# Fitting a minibinder to Coemansia Rad7

The binder covered an exposed strand, its neighboring loops and one face of a helix on the target, the UV-damaged DNA-binding protein Rad7 from an unclassified Coemansia.

Target sequence: MAAFFARRNGFTRVDLGRCYMLTDNAVQELVRHSGATLRHLSLNSVDDSLTQNGLLALAGQMFEQCVGGKEPRLAEQTLGCVGLEVLDVSWVRSTTDNVLETVVSQCKRLASISVYGCGSVSAFAPVRPGLKYVGRECDTL

Starting minibinder, 81 residues: MEDFAEKLVEFLKERGVEVEAEKSENVIRLKGKNGFYIILRRDDRSTTLEFSNRNDPELLADLFRFLGENIDSSEYLRLAR

A model of the two together, with the target as the first chain:
Amino acid sequence: MAAFFARRNGFTRVDLGRCYMLTDNAVQELVRHSGATLRHLSLNSVDDSLTQNGLLALAGQMFEQCVGGKEPRLAEQTLGCVGLEVLDVSWVRSTTDNVLETVVSQCKRLASISVYGCGSVSAFAPVRPGLKYVGRECDTL
Amino acid sequence: MEDFAEKLVEFLKERGVEVEAEKSENVIRLKGKNGFYIILRRDDRSTTLEFSNRNDPELLADLFRFLGENIDSSEYLRLAR
Repeated sequence: MAAFFARRNGFTRVDLGRCYMLTDNAVQELVRHSGATLRHLSLNSVDDSLTQNGLLALAGQMFEQCVGGKEPRLAEQTLGCVGLEVLDVSWVRSTTDNVLETVVSQCKRLASISVYGCGSVSAFAPVRPGLKYVGRECDTL
Repeated sequence: MEDFAEKLVEFLKERGVEVEAEKSENVIRLKGKNGFYIILRRDDRSTTLEFSNRNDPELLADLFRFLGENIDSSEYLRLAR
């Protein structure tokens, strides 16, 4: 996919920590625009509007926009944020070990994931050489 | 045509968000009411976005679509020049 790499117009660092109503669709559009270039992403302290499907967009899984009561359907699979190195999902309570398994598997350059306040991230979160979890509750016993 | 900052101000105005724009060598700052802001920064190694919004939850998605459809890569290279 040489055309994707020839487009050097994406963001490398994005901070959305002050977006109280951040949606899954917003994260999907971020990944469509900047997934190939993104190295640092902060979703710190976003409210509960972001679901697991928004986080899965980082791995390239693009679900249809959720419309009241309906289960969203996977509409597209892309490469995702293949160069992502630093992810802050602190206080994003939809973050789980299962979601991280998918994200870590696809985002092979991830070196740091901040998970303060993510009560569903346990000692069974995925491991990889060079990957560190910051603020994981089980590590602060 | 319009520069990058002016295109962003117009995009926001079309969506009901009035901002004041400040440009410097490497930075565009758009500041609105109620803590709304967009900060775009470009240096040798990074192009960064900081976004604060409590108004329209789809505004950020619209922004990325707008950037992908309406701004070619050379416009980003002129952010701070």

The binder's fourth strand paired with the backbone of target residues Thr12 to Asp15, while its second helix lay along target Asn25 to His33. Both elements touched target Phe11. All structures and binding outcomes here, however plausible, were computed rather than measured. Each variant was built on the incumbent, the best design so far, and its substitutions were kept only if it ranked higher.

## 1. Leu49Lys and Glu50His

In the binder's fourth strand, Leu49 touched target Phe11 and Val14, and Glu50 lay against target Asp15. The variant was predicted to bind far more loosely than the incumbent. The binder shifted, both new residues only grazed the target, and position 49 lost its backbone hydrogen bonds. Lysine probably suited the nonpolar patch poorly, though histidine may have contributed.

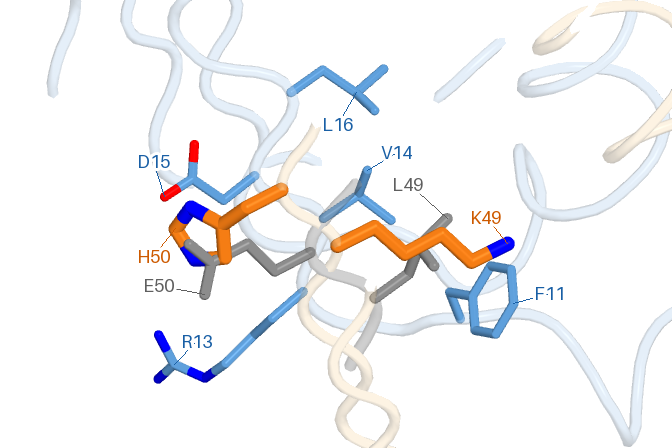
Leu49Lys and Glu50His, with old side chains gray, new ones orange, and target residues including Phe11, Val14 and Asp15 blue. Here and below, any dashes link polar atoms that lie close in one sampled model; the text goes by what most predictions agree on, which may be fewer bonds.

## 2. Ser46Gln and Asn53Met

In the binder's loops, Ser46 rested on target Arg13, and Asn53 skimmed target Arg18 to Tyr20. This variant was expected to associate much less readily than the incumbent. Neither replacement made firm contact, and binder Glu58 lost its hydrogen bond to target Thr23. The modest contact changes did not fully explain so large a drop.

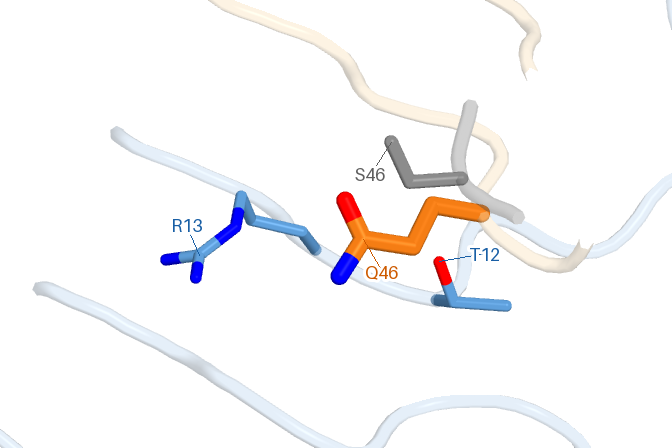
Ser46Gln beside target Thr12 and Arg13.

## 3. Tyr37Ile and Leu49Gln

Binder Tyr37, on the third strand, leaned on target Arg18, while Leu49 covered target Phe11 and Val14. Under these substitutions, predicted affinity fell sharply. The binder moved, Ile37 found no lasting partner, and Gln49 kept only a backbone bond to target Asp15. Losing nonpolar packing may have loosened the strand pairing.

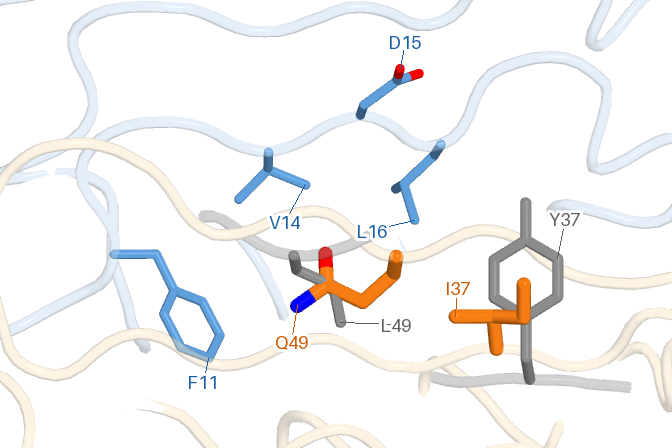
Tyr37Ile and Leu49Gln with target Phe11, Val14 and Asp15, the old binder superposed on the new pose.

## 4. Tyr37Phe and Leu60Glu

Binder Tyr37 touched target Arg18, and Leu60, in the second helix, sat against target Leu16 and Ala26. The variant behaved as a weaker binder in the prediction. Phe37 preserved the arginine contact, but Glu60 lay against target Cys19 and Leu22 instead. A carboxylate in those nonpolar surroundings seemed the likelier cost.

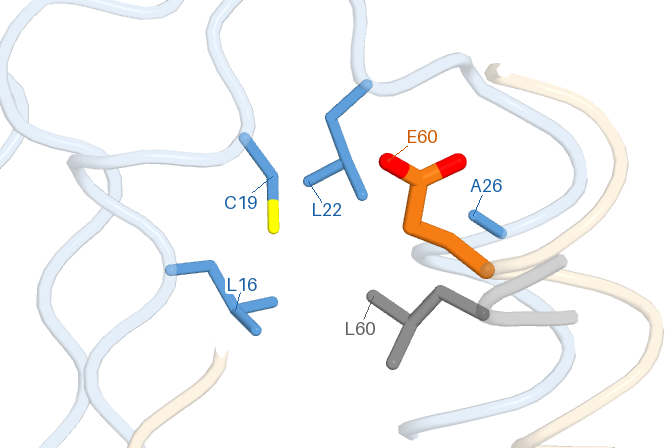
Leu60Glu among target Leu16, Cys19, Leu22 and Ala26.

## 5. Leu40Arg and Leu60Met

Binder Leu40 reached from the third strand to target Phe11, and Leu60 met target Leu16 and Ala26. Owing to this pair, the modelled complex weakened greatly. The binder could not be placed reliably, leaving no contacts to interpret. I suspected the new charge near the target's phenyl ring more than the conservative methionine.

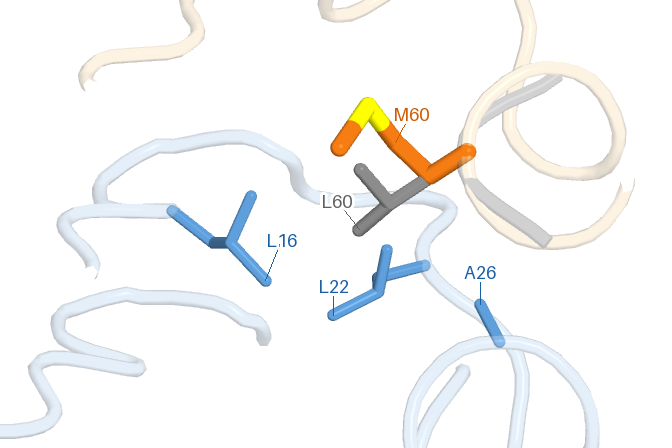
Leu60Met with target Leu16, Leu22 and Ala26.

## 6. Leu40Lys and Glu58Asp

Binder Leu40 touched target Phe11, while Glu58, in the second helix, hydrogen-bonded to target Thr23 and Asn25. Making both substitutions sent predicted binding far down. Lys40 held no stable contact, and Asp58 merely brushed target Thr23. Lost hydrophobic cover and the shorter acid's limited reach could both have mattered.

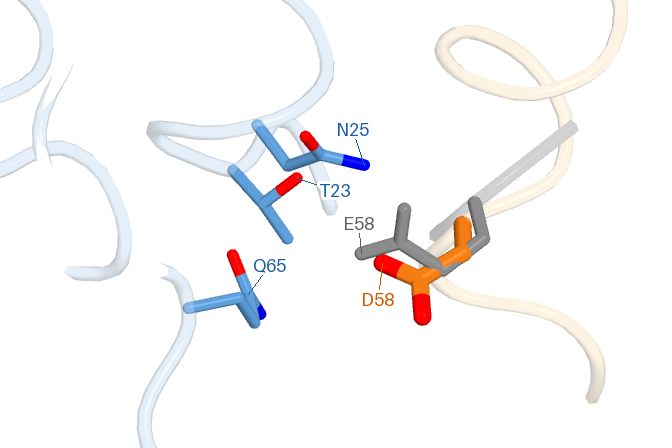
Glu58Asp with target Thr23, Asn25 and Gln65.

## 7. Phe51Trp and Phe64Asn

Binder Phe51 paired with the backbone of target Asp15 and touched Cys19; binder Phe64 nestled among target Phe11, Glu29, Leu30 and His33. The prediction was for much looser binding than the incumbent's. No dependable arrangement emerged. Tryptophan may have crowded the strand, and the small, polar asparagine probably could not replace the helix's aromatic ring.

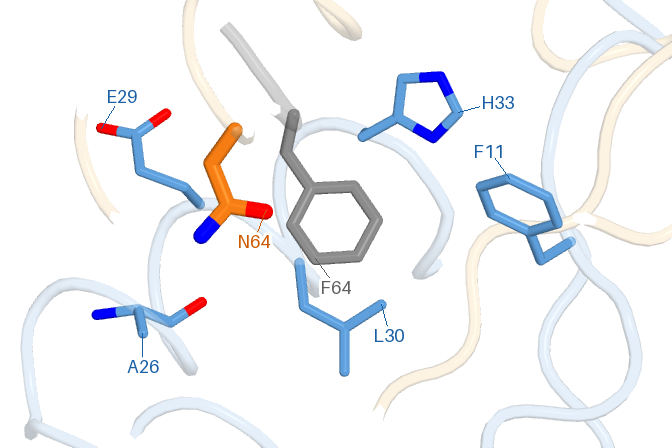
Phe64Asn with target Phe11, Glu29, Leu30 and His33, the variant superposed on the earlier pose.

## 8. Leu49Gln and Leu67Met

Binder Leu49 contacted target Phe11 and Val14, and Leu67, in the second helix, bridged target Phe11 and His33. The variant was predicted to associate far less readily. Both replacements still reached target Phe11, but lost Val14 and His33 respectively, and the strand pairing frayed. This again suggested that position 49 needed a nonpolar side chain.

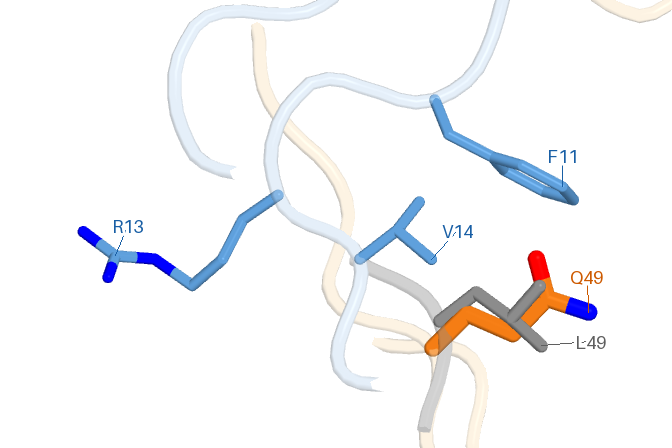
Leu49Gln against target Phe11, Arg13 and Val14.

## 9. Glu50Arg and Ala61Leu

Binder Glu50 sat near the like charge of target Asp15, and Ala61 faced Asn25, Ala26 and Glu29 on the target helix. Under these changes, computed affinity moved downward. Arg50 did form a salt bridge with target Asp15, but Leu61 lost target Ala26, and binder Glu58 lost both hydrogen bonds. Extra bulk between the helices may have outweighed the charge pairing.

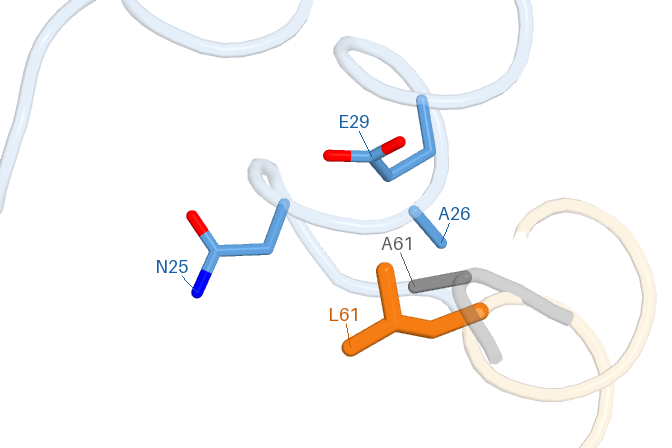
Ala61Leu facing target Asn25, Ala26 and Glu29.

## 10. Thr47Leu and Thr48Val

Binder Thr47 touched target Phe11 and made backbone bonds with Thr12 and Arg13; binder Thr48 rested on that arginine. In the model, the variant behaved as a compromised binder. Packing survived at both positions, but Leu47 lost the backbone bond to target Arg13. The threonines perhaps supported a better strand geometry.

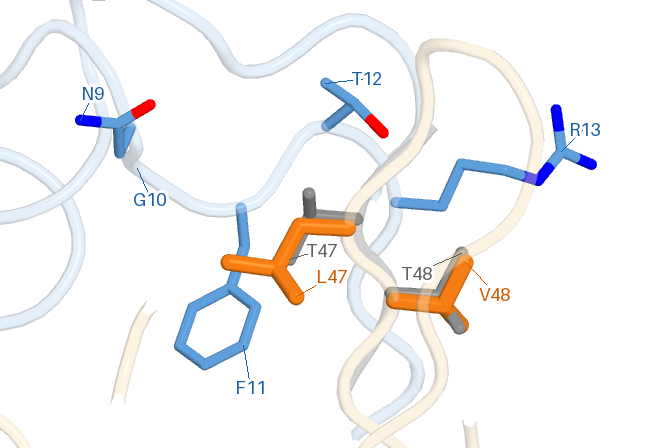
Thr47Leu and Thr48Val along target Phe11, Thr12 and Arg13.

## 11. Arg54Phe and Ala61Asp

Binder loop residue Arg54 lay on target Tyr20, and Ala61 fitted against target Asn25, Ala26 and Glu29. With these substitutions, the predicted complex weakened severely. The binder shifted and Phe54 made only glancing contacts. Asp61 hydrogen-bonded to target Thr23 but left Ala26 and Glu29, possibly repelled by the latter's charge.

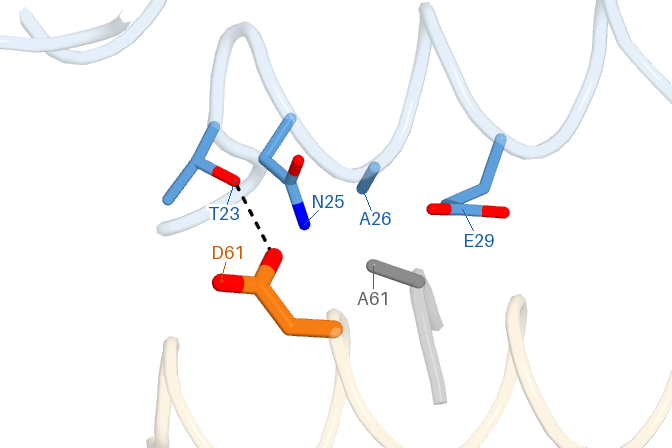
Ala61Asp near target Thr23, Asn25, Ala26 and Glu29.

## 12. Glu50Leu and Leu67Ile

Binder Glu50 abutted target Asp15, and Leu67 spanned target Phe11 and His33. When both were replaced, expected binding went down steeply. Leu50 scarcely reached target Asp15, and Ile67 kept only target His33. Any relief from separating the two acids apparently failed to repay the lost packing.

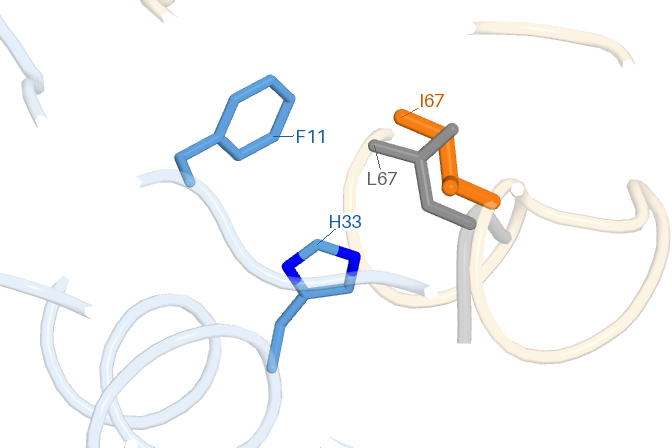
Leu67Ile beside target Phe11 and His33.

## 13. Leu60Lys and Phe64Leu

On the binder helix, Leu60 met target Leu16 and Ala26, and Phe64 met target Phe11, Glu29, Leu30 and His33. Binding was computed to be far looser than the incumbent's. There was no trustworthy pose to inspect. Adding charge while shrinking a large side chain plausibly spoiled the helix's hydrophobic face.

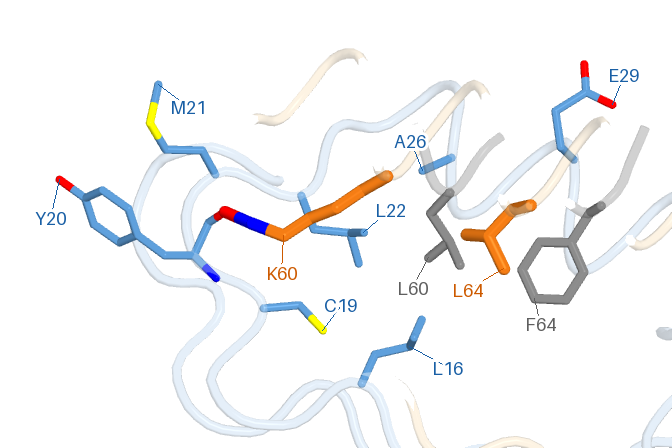
Leu60Lys and Phe64Leu with target residues including Leu16, Leu22, Ala26 and Glu29.

## 14. Ser46Asp and Leu60Ile

Binder Ser46 touched target Arg13, and Leu60 touched target Leu16 and Ala26. The variant was predicted to associate more readily, and it became the incumbent. Both replacements kept those contacts, and Asp46 added a hydrogen bond to target Thr12 and a salt bridge to target Arg39. Binder Asn53 also gained backbone bonds with target Arg18 and Tyr20. An acid beside two arginines offered an attractive explanation, although neither substitution was tested alone.

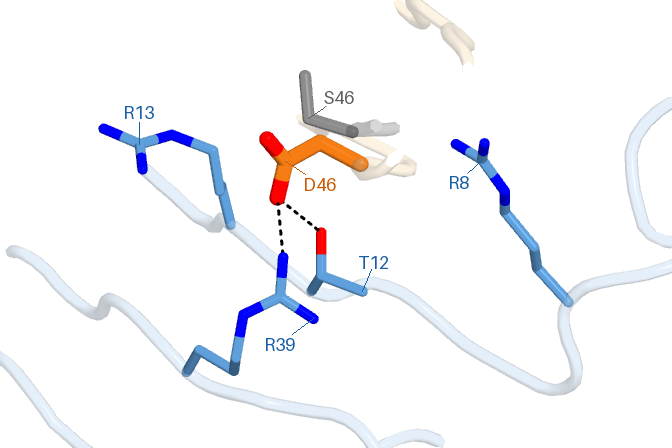
Ser46Asp among target Arg8, Thr12, Arg13 and Arg39.

## 15. Asn53Val and Arg65Lys

With Asp46 and Ile60 now in the binder, its Asn53 bonded to the backbone of target Arg18 and Tyr20, and its Arg65 formed a salt bridge with target Glu29. Under the new substitutions, predicted affinity declined. Val53 traded the backbone bonds for packing against target Cys19, and Lys65 touched target Glu29 without the bridge. Either loss could have been responsible.

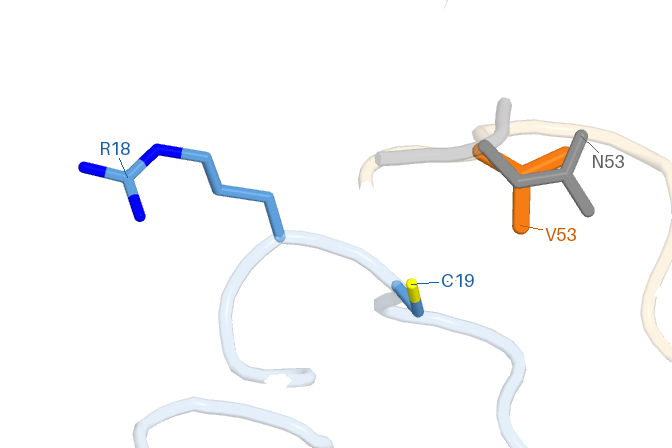
Asn53Val beside target Arg18 and Cys19.

## 16. Glu2Ile and Asp43Gln

Neither binder Glu2, in the first helix, nor Asp43, in a loop, consistently touched the target. The modelled variant behaved about like the incumbent and was not kept. Both new residues also stayed clear of the target, which probably explained the tolerance, although binder Arg45 lost a hydrogen bond with target Arg39.

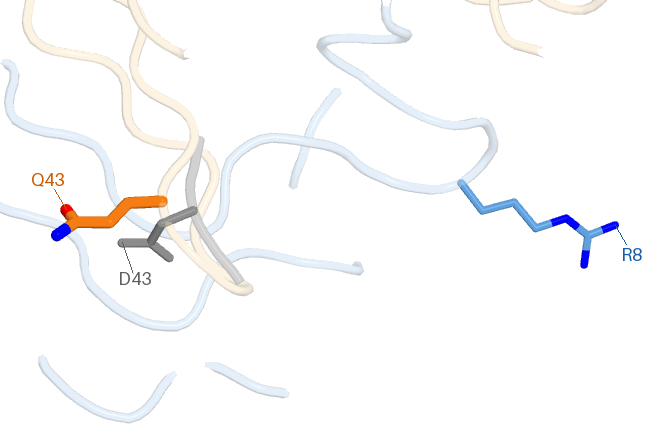
Asp43Gln with target Arg8.

## 17. Asp46Glu and Phe64Leu

Binder Asp46 engaged target Thr12, Arg13 and Arg39, while Phe64 lay between target Phe11 and the target helix. Owing to these changes, the computed complex weakened markedly. In a shifted pose, Glu46 retained only the bond to target Thr12, and Leu64 touched just target Ala26 and Leu30. Both substitutions conserved chemical character, so length and shape probably mattered.

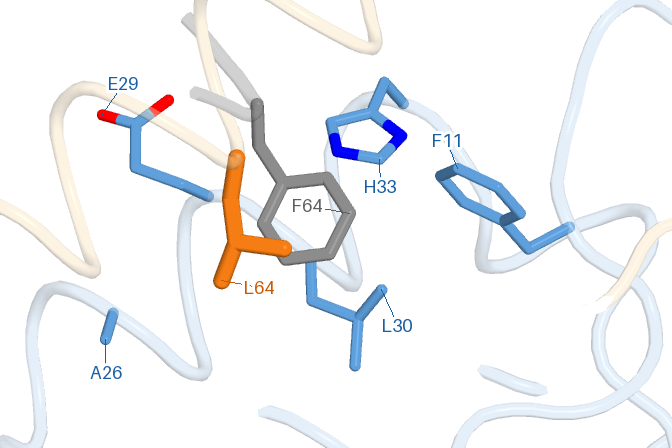
Phe64Leu among target Phe11, Ala26, Glu29, Leu30 and His33.

## 18. Phe51Ile and Arg54Lys

Binder Phe51 paired with target Asp15 and touched Leu16 and Cys19; binder Arg54 lay against target Tyr20 and hydrogen-bonded to it. Making these substitutions raised predicted binding, and both were kept. Ile51 preserved the strand contacts, Lys54 only grazed target Tyr20, and binder Ile60 gained target Cys19 and Leu22. The smaller, strand-favoring isoleucine may have let the helix settle closer, but its effect could not be separated from the lysine's.

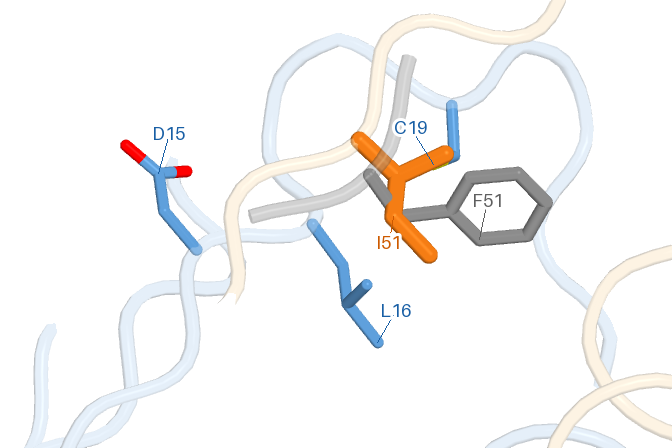
Phe51Ile against target Asp15, Leu16 and Cys19.

## What this surface wanted from a binder

Variant 18 was the best design overall, carrying Ser46Asp, Phe51Ile, Arg54Lys and Leu60Ile. It was predicted to bind better than the starting design, with a confidently modelled interface.

Final sequence: MEDFAEKLVEFLKERGVEVEAEKSENVIRLKGKNGFYIILRRDDRDTTLEISNKNDPELIADLFRFLGENIDSSEYLRLAR

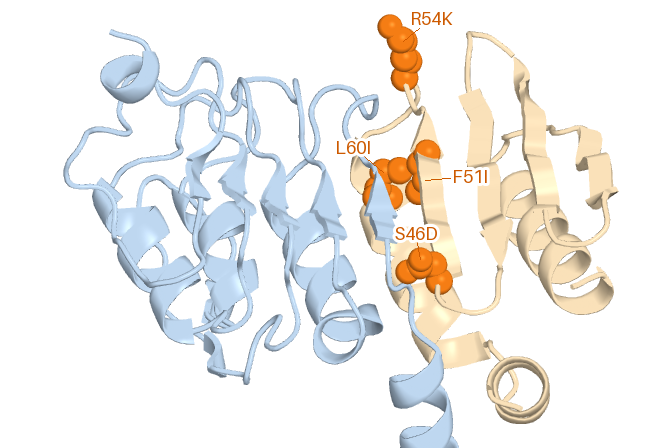
The final complex, with the target pale blue, the binder pale orange, and side chains changed from the start as orange spheres.

The predictions favored a binder strand paired with target Thr12 to Asp15 through Thr47, Leu49 and Ile51, the last two supplying nonpolar packing. At one end, they favored a short acid at binder position 46, within reach of target Arg39. At the other, binder Asn53 extended the backbone bonding into the target loop.

They also favored hydrophobic cover for target Phe11 from binder Leu40, Leu49, Phe64 and Leu67. Along the binder helix, the preferred pattern was a branched nonpolar residue at 60, a small alanine at 61 and an aromatic ring at 64, flanked by Glu58 and Arg65 reaching target Asn25 and Glu29.

The predictions disfavored variants with polar or charged side chains at binder positions 40, 49, 60 or 64, leucine at 64, or bulk or negative charge at 61. No variant replacing binder Glu50 improved, despite its acidic neighbor on the target. Because substitutions always came in pairs, these preferences for individual positions remained inferences.